# A nanobody against a Brevibacterium antitoxin

The surface that this nanobody covered on its target, an antitoxin from Brevibacterium, was mostly helical, with small and nonpolar side chains lying between polar and charged ones. All three CDRs and part of the framework rested against it. Structures and effects alike came from computational assessment of the interface, and none was measured in an experiment.

Target sequence: MTGSDSSRDDYSAGRRRSRRNSPNFDRENIREELARILQRAQAVASTPRDDFVAGAPSYDVASMVIIRLASLTERAEFAPWLDELTPMEVTAIRATRNIAAHAGYTAVNNEVFWNAVTVRVPEIIGRLLKH

Starting nanobody: EVQLVESGGGLVQAGGSLRLFCAASGFTFSNDFMAWLRQAPGKRREWVALIGNDGRSDYADSVKDRFTISRDNAKNTVSLQMNSLKPEDTAIYFCARLNGLEFDLWGQGTQVTVSS

Structure prediction before any mutation:
């Protein structure tokens, strides 16, 4: 923070980014988020497929999985992982998030969405975790 | 045999308008998300517009307010109205189905050329 400088309207202080300047810390944060996303996808897979319809809790969790994965691909510190994905995969993930984020709407065909979350997401995260 | 067929492309002067159509056969649009993407010479294919099964739509920033995606579930078609066209909109335009986390069905594309 500003020491004893006279030019103090640099706000400041403020909260500087904590834990910054550590590539290992950023890598740990990305891997932790990947693991959390995977855990949620696995939780969906452990619920009955027949219950997987718009409005069900497992459907809301599936939507969250897509939203978090897309957001992760947009973080600057995720850039080293982008080589593990094709540009079309990134586009599709982000497009799916844009539609799935609307509350109360069926975003995709339920069978397709189930497979995306319970099969495709674990496959994608498996590739990313090998990085 | 599941197919998507685009039509309506052509040559148009800058400032003009064009309407693209995508017809599906072998499956029902009403349950699928559909998209338009485009590929300009020497560039990567980019997403342009997307429409969900409930009619909700979204657009790339570069075309927002100029392009309108719509669907007609009775005719099993998706269309893209393109207004205020610019030379930068010159590309092959593709209709595609977004199936979960991938575009798993593509048309052959239709050429749009905007002359200055």

Residues are numbered sequentially along each chain, without an antibody scheme. At the outset, the binder's framework gathered around target Pro87 and Met88, CDR1 and CDR2 together covered target Ala95, Asn98, Ile99 and His102, and CDR3 stretched from target Met88 to Arg120. A script chose the edits, all in the binder. Each mutant was built on and compared with the current lead, the best design up to that point.

## The helical face around target Ala95 and Ile99

The first mutant, L50M/D58Y/L98I, had lower predicted affinity than the starting design. Binder Leu50 had touched target Ala95 and Ile99, whereas methionine reached only Ala95. Tyrosine at binder position 58 lost the hydrogen bond to target Asn98 and found no steady partner. Isoleucine at binder position 98 likewise gave up leucine's contacts with target Ala92 and Ala95. Every edit removed something, so the loss could not be assigned to any one of them.

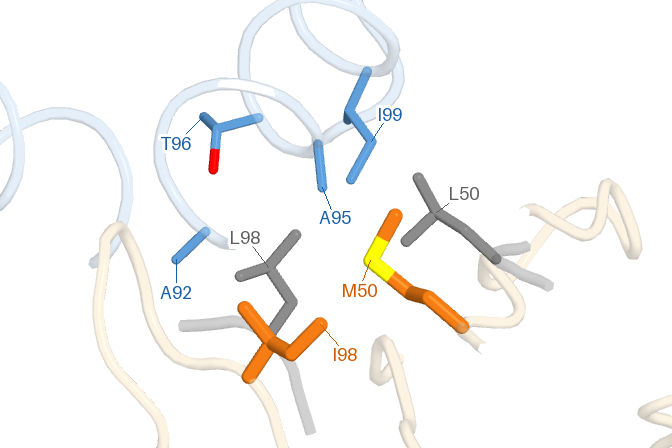
L50M and L98I near target Ala92, Ala95, Thr96 and Ile99, with old side chains in gray, new ones in orange and target residues in blue. Throughout, dashed lines are the polar contacts of just the one model drawn; a bond that most other predictions lack is treated as absent in the text.

With F33D/D58F, predicted affinity increased, and this mutant became the current lead. Binder residue 33 still touched target Ile99 as an aspartate. At binder position 58, phenylalanine traded the hydrogen bond to target Asn98 for contact with both Asn98 and His102. An aromatic ring can lie against flat amide and imidazole groups, which may explain the gain, although the pair did not separate the two edits. Tyrosine had made no such contact in the previous mutant, where its neighbors also differed.

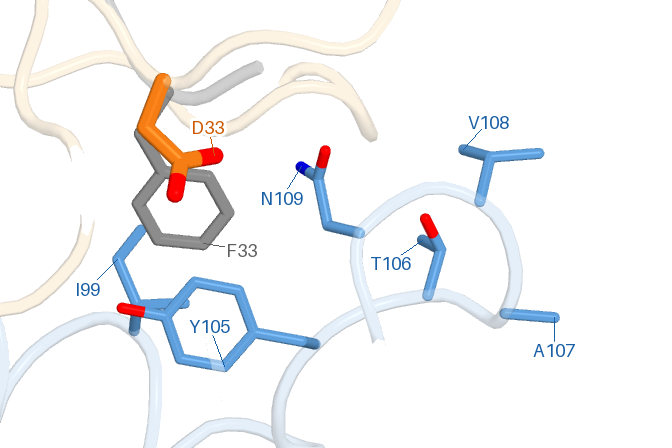
F33D beside target Ile99 and the stretch from Tyr105 to Asn109.

L98W on its own was disfavored by the calculation. The tryptophan left target Ala92 and Ala95, hydrogen-bonded to Thr96, and lay against Thr96, Ile99 and Val108. The whole pose shifted. Binder Asp33, Leu37 and Arg44 lost their contacts with target Ile99, Met88 and Pro87, respectively, and Arg44 came near the like charge of target Arg94. New contacts from binder Arg45 and Trp47 did not compensate. The indole was probably too bulky for the place leucine had occupied.

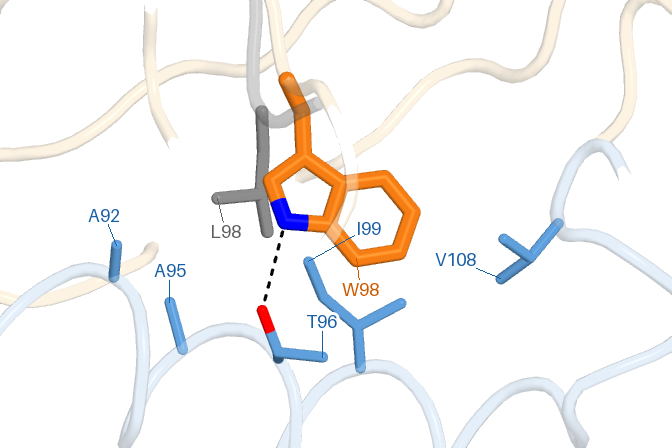
L98W among target Ala92, Ala95, Thr96, Ile99 and Val108.

For L50V/L98W/G100S, predicted affinity was much lower. The shorter valine at binder position 50 kept target Ile99 but lost Ala95, while serine preserved glycine's backbone hydrogen bond to target Thr96. Tryptophan again moved off the target alanines, with the same losses at binder Asp33, Leu37 and Arg44 and the same approach to target Arg94. It plausibly caused part of the decline, but the shares of the other edits were unresolved.

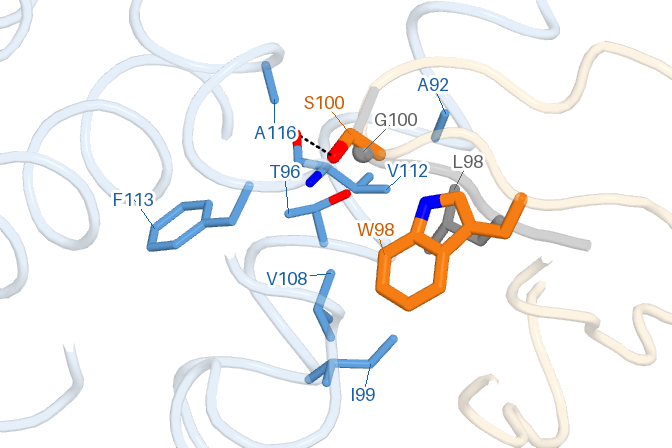
G100S and L98W with target Ala92, Thr96, Ile99, Val108, Val112, Phe113 and Ala116.

## The CDR3 tip around target Thr96

The predicted effect of G100P was positive, and the proline was carried forward in the current lead. Glycine had offered only a backbone hydrogen bond to target Thr96. The proline ring nestled against target Tyr105, Val112, Phe113 and Ala116, and the backbone of binder Leu101 took over the bond to Thr96. The edit thus appeared to fill a hydrophobic patch at little polar cost. Proline may also have stiffened the loop in a suitable shape.

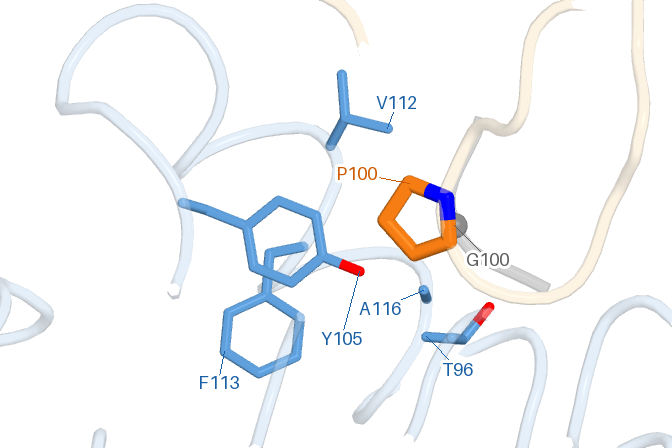
G100P with target Thr96, Tyr105, Val112, Phe113 and Ala116.

L101S sharply decreased predicted affinity. Binder Leu101 had been lodged among target Ile66, Ile93, Thr96, Ala116 and Arg120. With serine, the complex could not be modelled reliably, so no new contacts could be described. A small polar side chain would be expected to leave this largely nonpolar pocket unfilled.

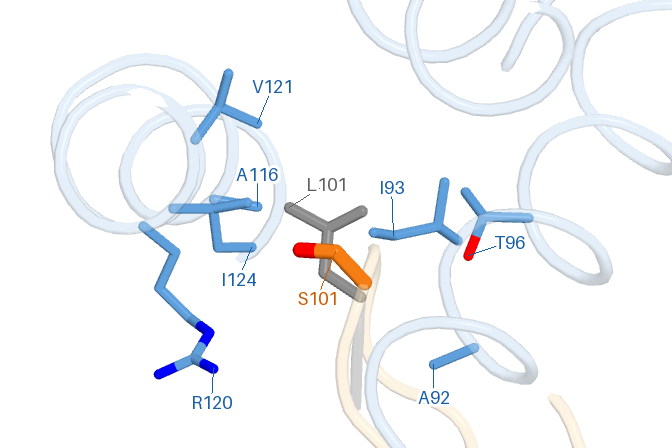
L101S with target Ala92, Ile93, Thr96, Ala116, Arg120, Val121 and Ile124.

## The flanks at target His102 and Arg120

R56H/L98M/E102D had a negative predicted effect. Histidine at binder position 56 kept the contact with target His102 and added a hydrogen bond, and binder Asn53 gained a contact with target Thr106. Methionine, however, exchanged target Ala92 for Thr96, and binder Pro100 lost target Ala116. Aspartate at binder position 102 only grazed target Ala92 and Arg120, without glutamate's salt bridge. The charge was conserved, so the shorter reach probably broke that bridge, though its cost was not isolated.

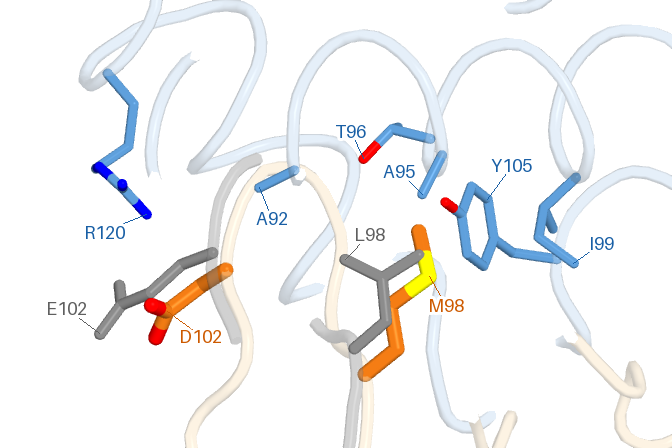
L98M and E102D with target Ala92, Ala95, Thr96, Ile99, Tyr105 and Arg120.

The calculation strongly disfavored G52R/F58V/L98F. Arginine, replacing a glycine that had scarcely met target Ile99, hydrogen-bonded to the backbone of target Thr106. Valine retained target His102 but lost Asn98. Phenylalanine at binder position 98 covered target Ala95, Thr96 and Ile99 but left Ala92. As with tryptophan, binder Asp33, Leu37 and Arg44 lost their contacts, which suggested that a large ring here unsettled distant parts of the interface.

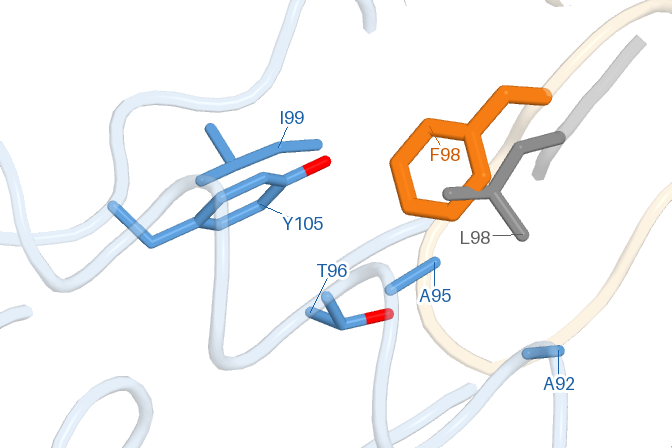
L98F with target Ala92, Ala95, Thr96, Ile99 and Tyr105.

Predicted affinity decreased with the single reversion F58D. Aspartate recovered its hydrogen bond to target Asn98 but gave up the ring's contact with Asn98 and His102. This comparison isolated binder position 58 and showed that phenylalanine was preferred to aspartate. A likely reason was that an exposed hydrogen bond competes with water and contributes less than a well-seated ring.

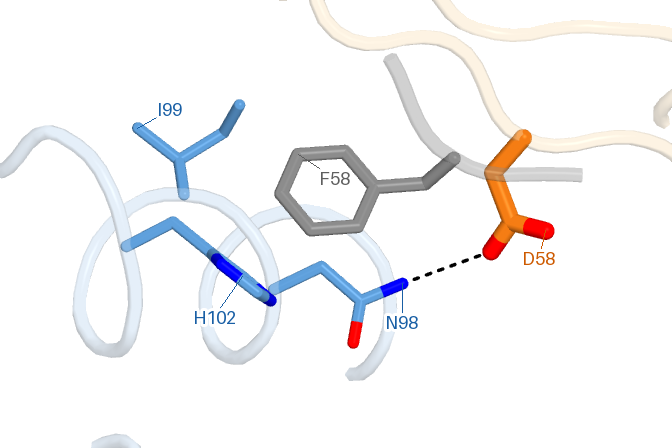
F58D beside target Asn98, Ile99 and His102.

F29I/F58D/E102I also came out lower in predicted affinity. Binder residue 29 had no steady target contact before or after, and this time Asp58 merely brushed target Asn98 and His102. Isoleucine at binder position 102 still touched target Arg120 but could not form a salt bridge. Since F58D was unfavorable alone, the result did not establish a separate cost for either of the other edits.

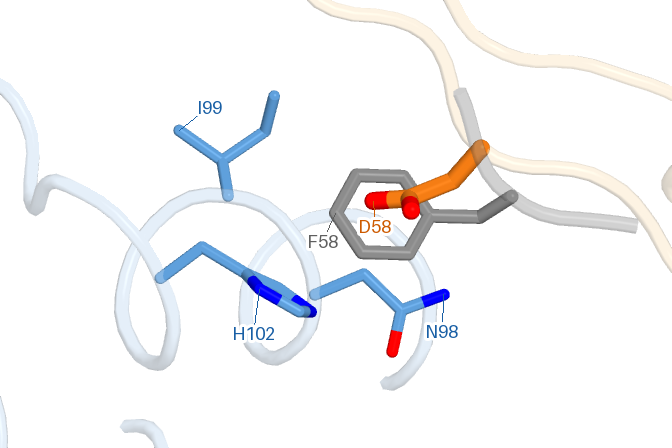
F58D, as modelled in the triple mutant, with target Asn98, Ile99 and His102.

## CDR3 and the adjoining loops

The predicted effect of D33T/L98I/F103L was strongly negative. In the current lead, binder Asp33 touched target Ile99, binder Leu98 covered the target alanines at 92 and 95, and binder Phe103 lay across target Met88, Thr91 and Ala92. The mutant yielded no trustworthy binding geometry. Altering two neighbors of target Ala92 at once may have weakened the fit along the helix, but the contacts could not confirm this.

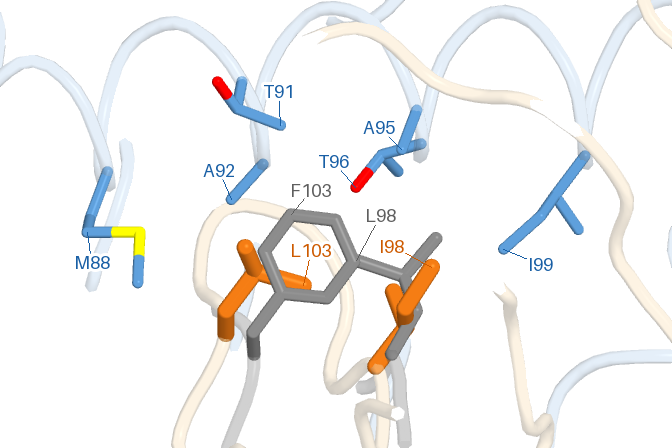
F103L and L98I with target Met88, Thr91, Ala92, Ala95, Thr96 and Ile99.

L101G left predicted affinity far lower. Glycine kept the backbone hydrogen bond to target Thr96, but all of leucine's side-chain contacts vanished, and binder Arg44 lost target Pro87. Together with the serine result, this suggested that the value of the position lay in filling the pocket, for which the backbone bond was no substitute.

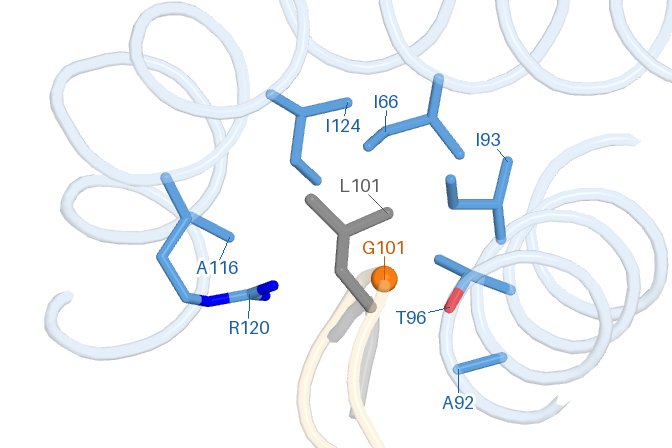
L101G with target Ile66, Ala92, Ile93, Thr96, Ala116, Arg120 and Ile124.

M34I/R56N/N99I was favored by the calculation and became the current lead. Binder residue 34 made no steady target contact in either form, asparagine at binder position 56 almost let go of target His102, and binder Pro100 lost target Ala116. Isoleucine at binder position 99 touched target Val112, as asparagine had. A nonpolar partner may have suited that valine better, but the contacts showed no clear gain, and no edit could be credited alone.

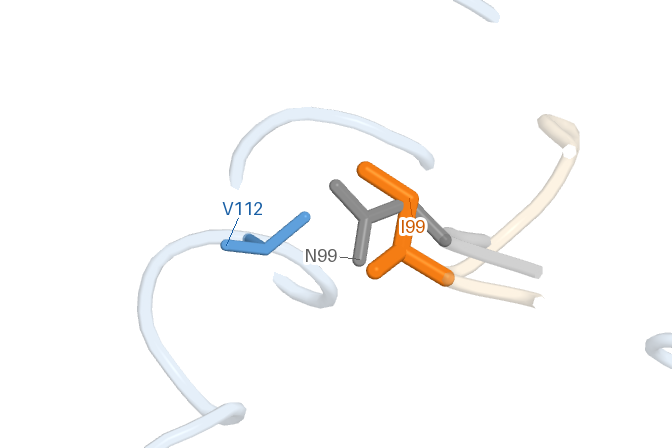
N99I beside target Val112.

Predicted affinity fell steeply with D33I/D54Y/E102Y. Isoleucine at binder position 33 maintained the contact with target Ile99. Tyrosine at binder position 54 left target Ala103 and only skimmed Thr106 and Ala107, while binder Asn53 lost its hydrogen bond to the backbone of target Gly104. Tyrosine at binder position 102 lay against target Arg120 without the salt bridge. Polar contacts thus disappeared at separate sites, and either loss could have mattered.

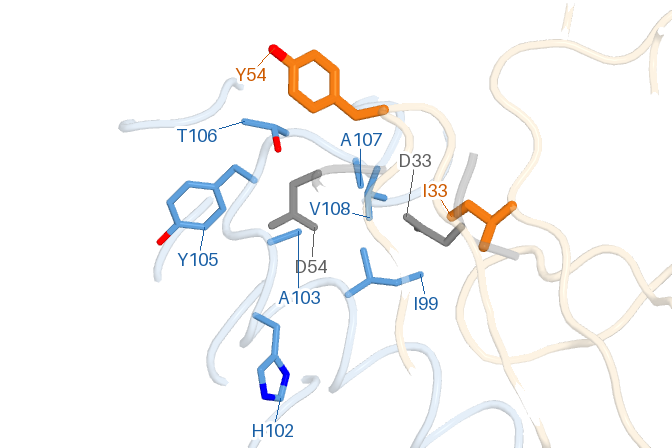
D33I and D54Y with target Ile99, His102, Ala103 and Tyr105 to Val108.

D33F/L98W likewise caused a large decrease in predicted affinity. The restored phenylalanine lost target Ile99 and made only glancing contact with Ala107, and tryptophan again abandoned the target alanines for Thr96 and Ile99. Binder Arg44, Leu50 and Asn53 lost their contacts with target Pro87, Ala95 and Gly104, respectively. Tryptophan had been unfavorable alone, and crowding between the two rings near target Ile99 may have added to its cost.

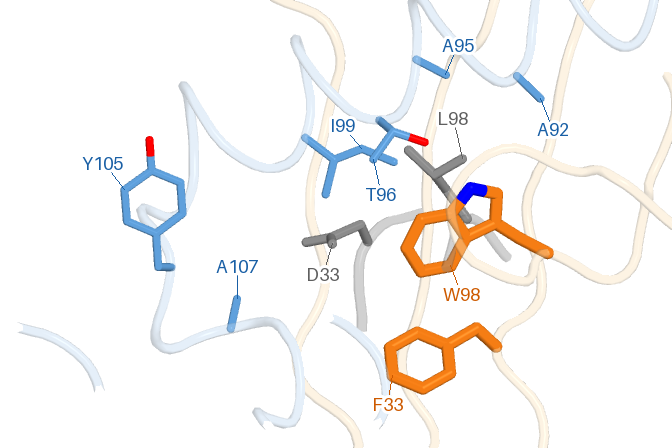
L98W and D33F with target Ala92, Ala95, Thr96, Ile99, Tyr105 and Ala107.

## The whole interface

The best design overall carried F33D/M34I/R56N/D58F/N99I/G100P. Its predicted affinity was much higher than that of the starting nanobody, and its interface was modelled with confidence.

Final nanobody: EVQLVESGGGLVQAGGSLRLFCAASGFTFSNDDIAWLRQAPGKRREWVALIGNDGNSFYADSVKDRFTISRDNAKNTVSLQMNSLKPEDTAIYFCARLIPLEFDLWGQGTQVTVSS

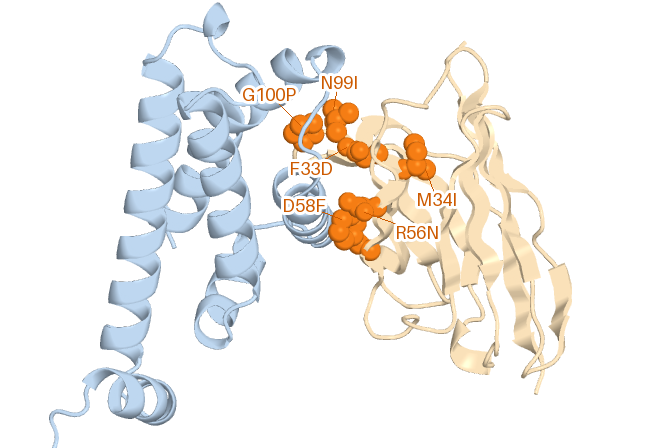
The final complex, with the target in pale blue, the binder in pale orange and side chains that differ from the start as orange spheres.

The predictions favored a closely fitted, nonpolar CDR3. The clearest cases were binder Leu101, in the pocket by target Ile66 and Ile93, and binder Pro100, against target Tyr105, Val112 and Phe113. At binder position 98, leucine suited target Ala92 and Ala95, and every mutant that replaced it fared worse, though only tryptophan was tried alone. In CDR2, phenylalanine at binder position 58 was preferred to aspartate over target Asn98 and His102.

Evidence from combined edits also supported keeping binder Glu102 for its salt bridge to target Arg120, binder Leu50 across target Ala95 and Ile99, and binder Phe103 beside the framework contacts at target Met88. Binder Asp33, Ile34, Asn56 and Ile99 belonged to favored mutants but were never tested singly. The calculations argued against small side chains at binder position 101, large rings at binder position 98, and combinations that sacrificed the salt bridge or pulled the framework away from target Pro87 and Met88.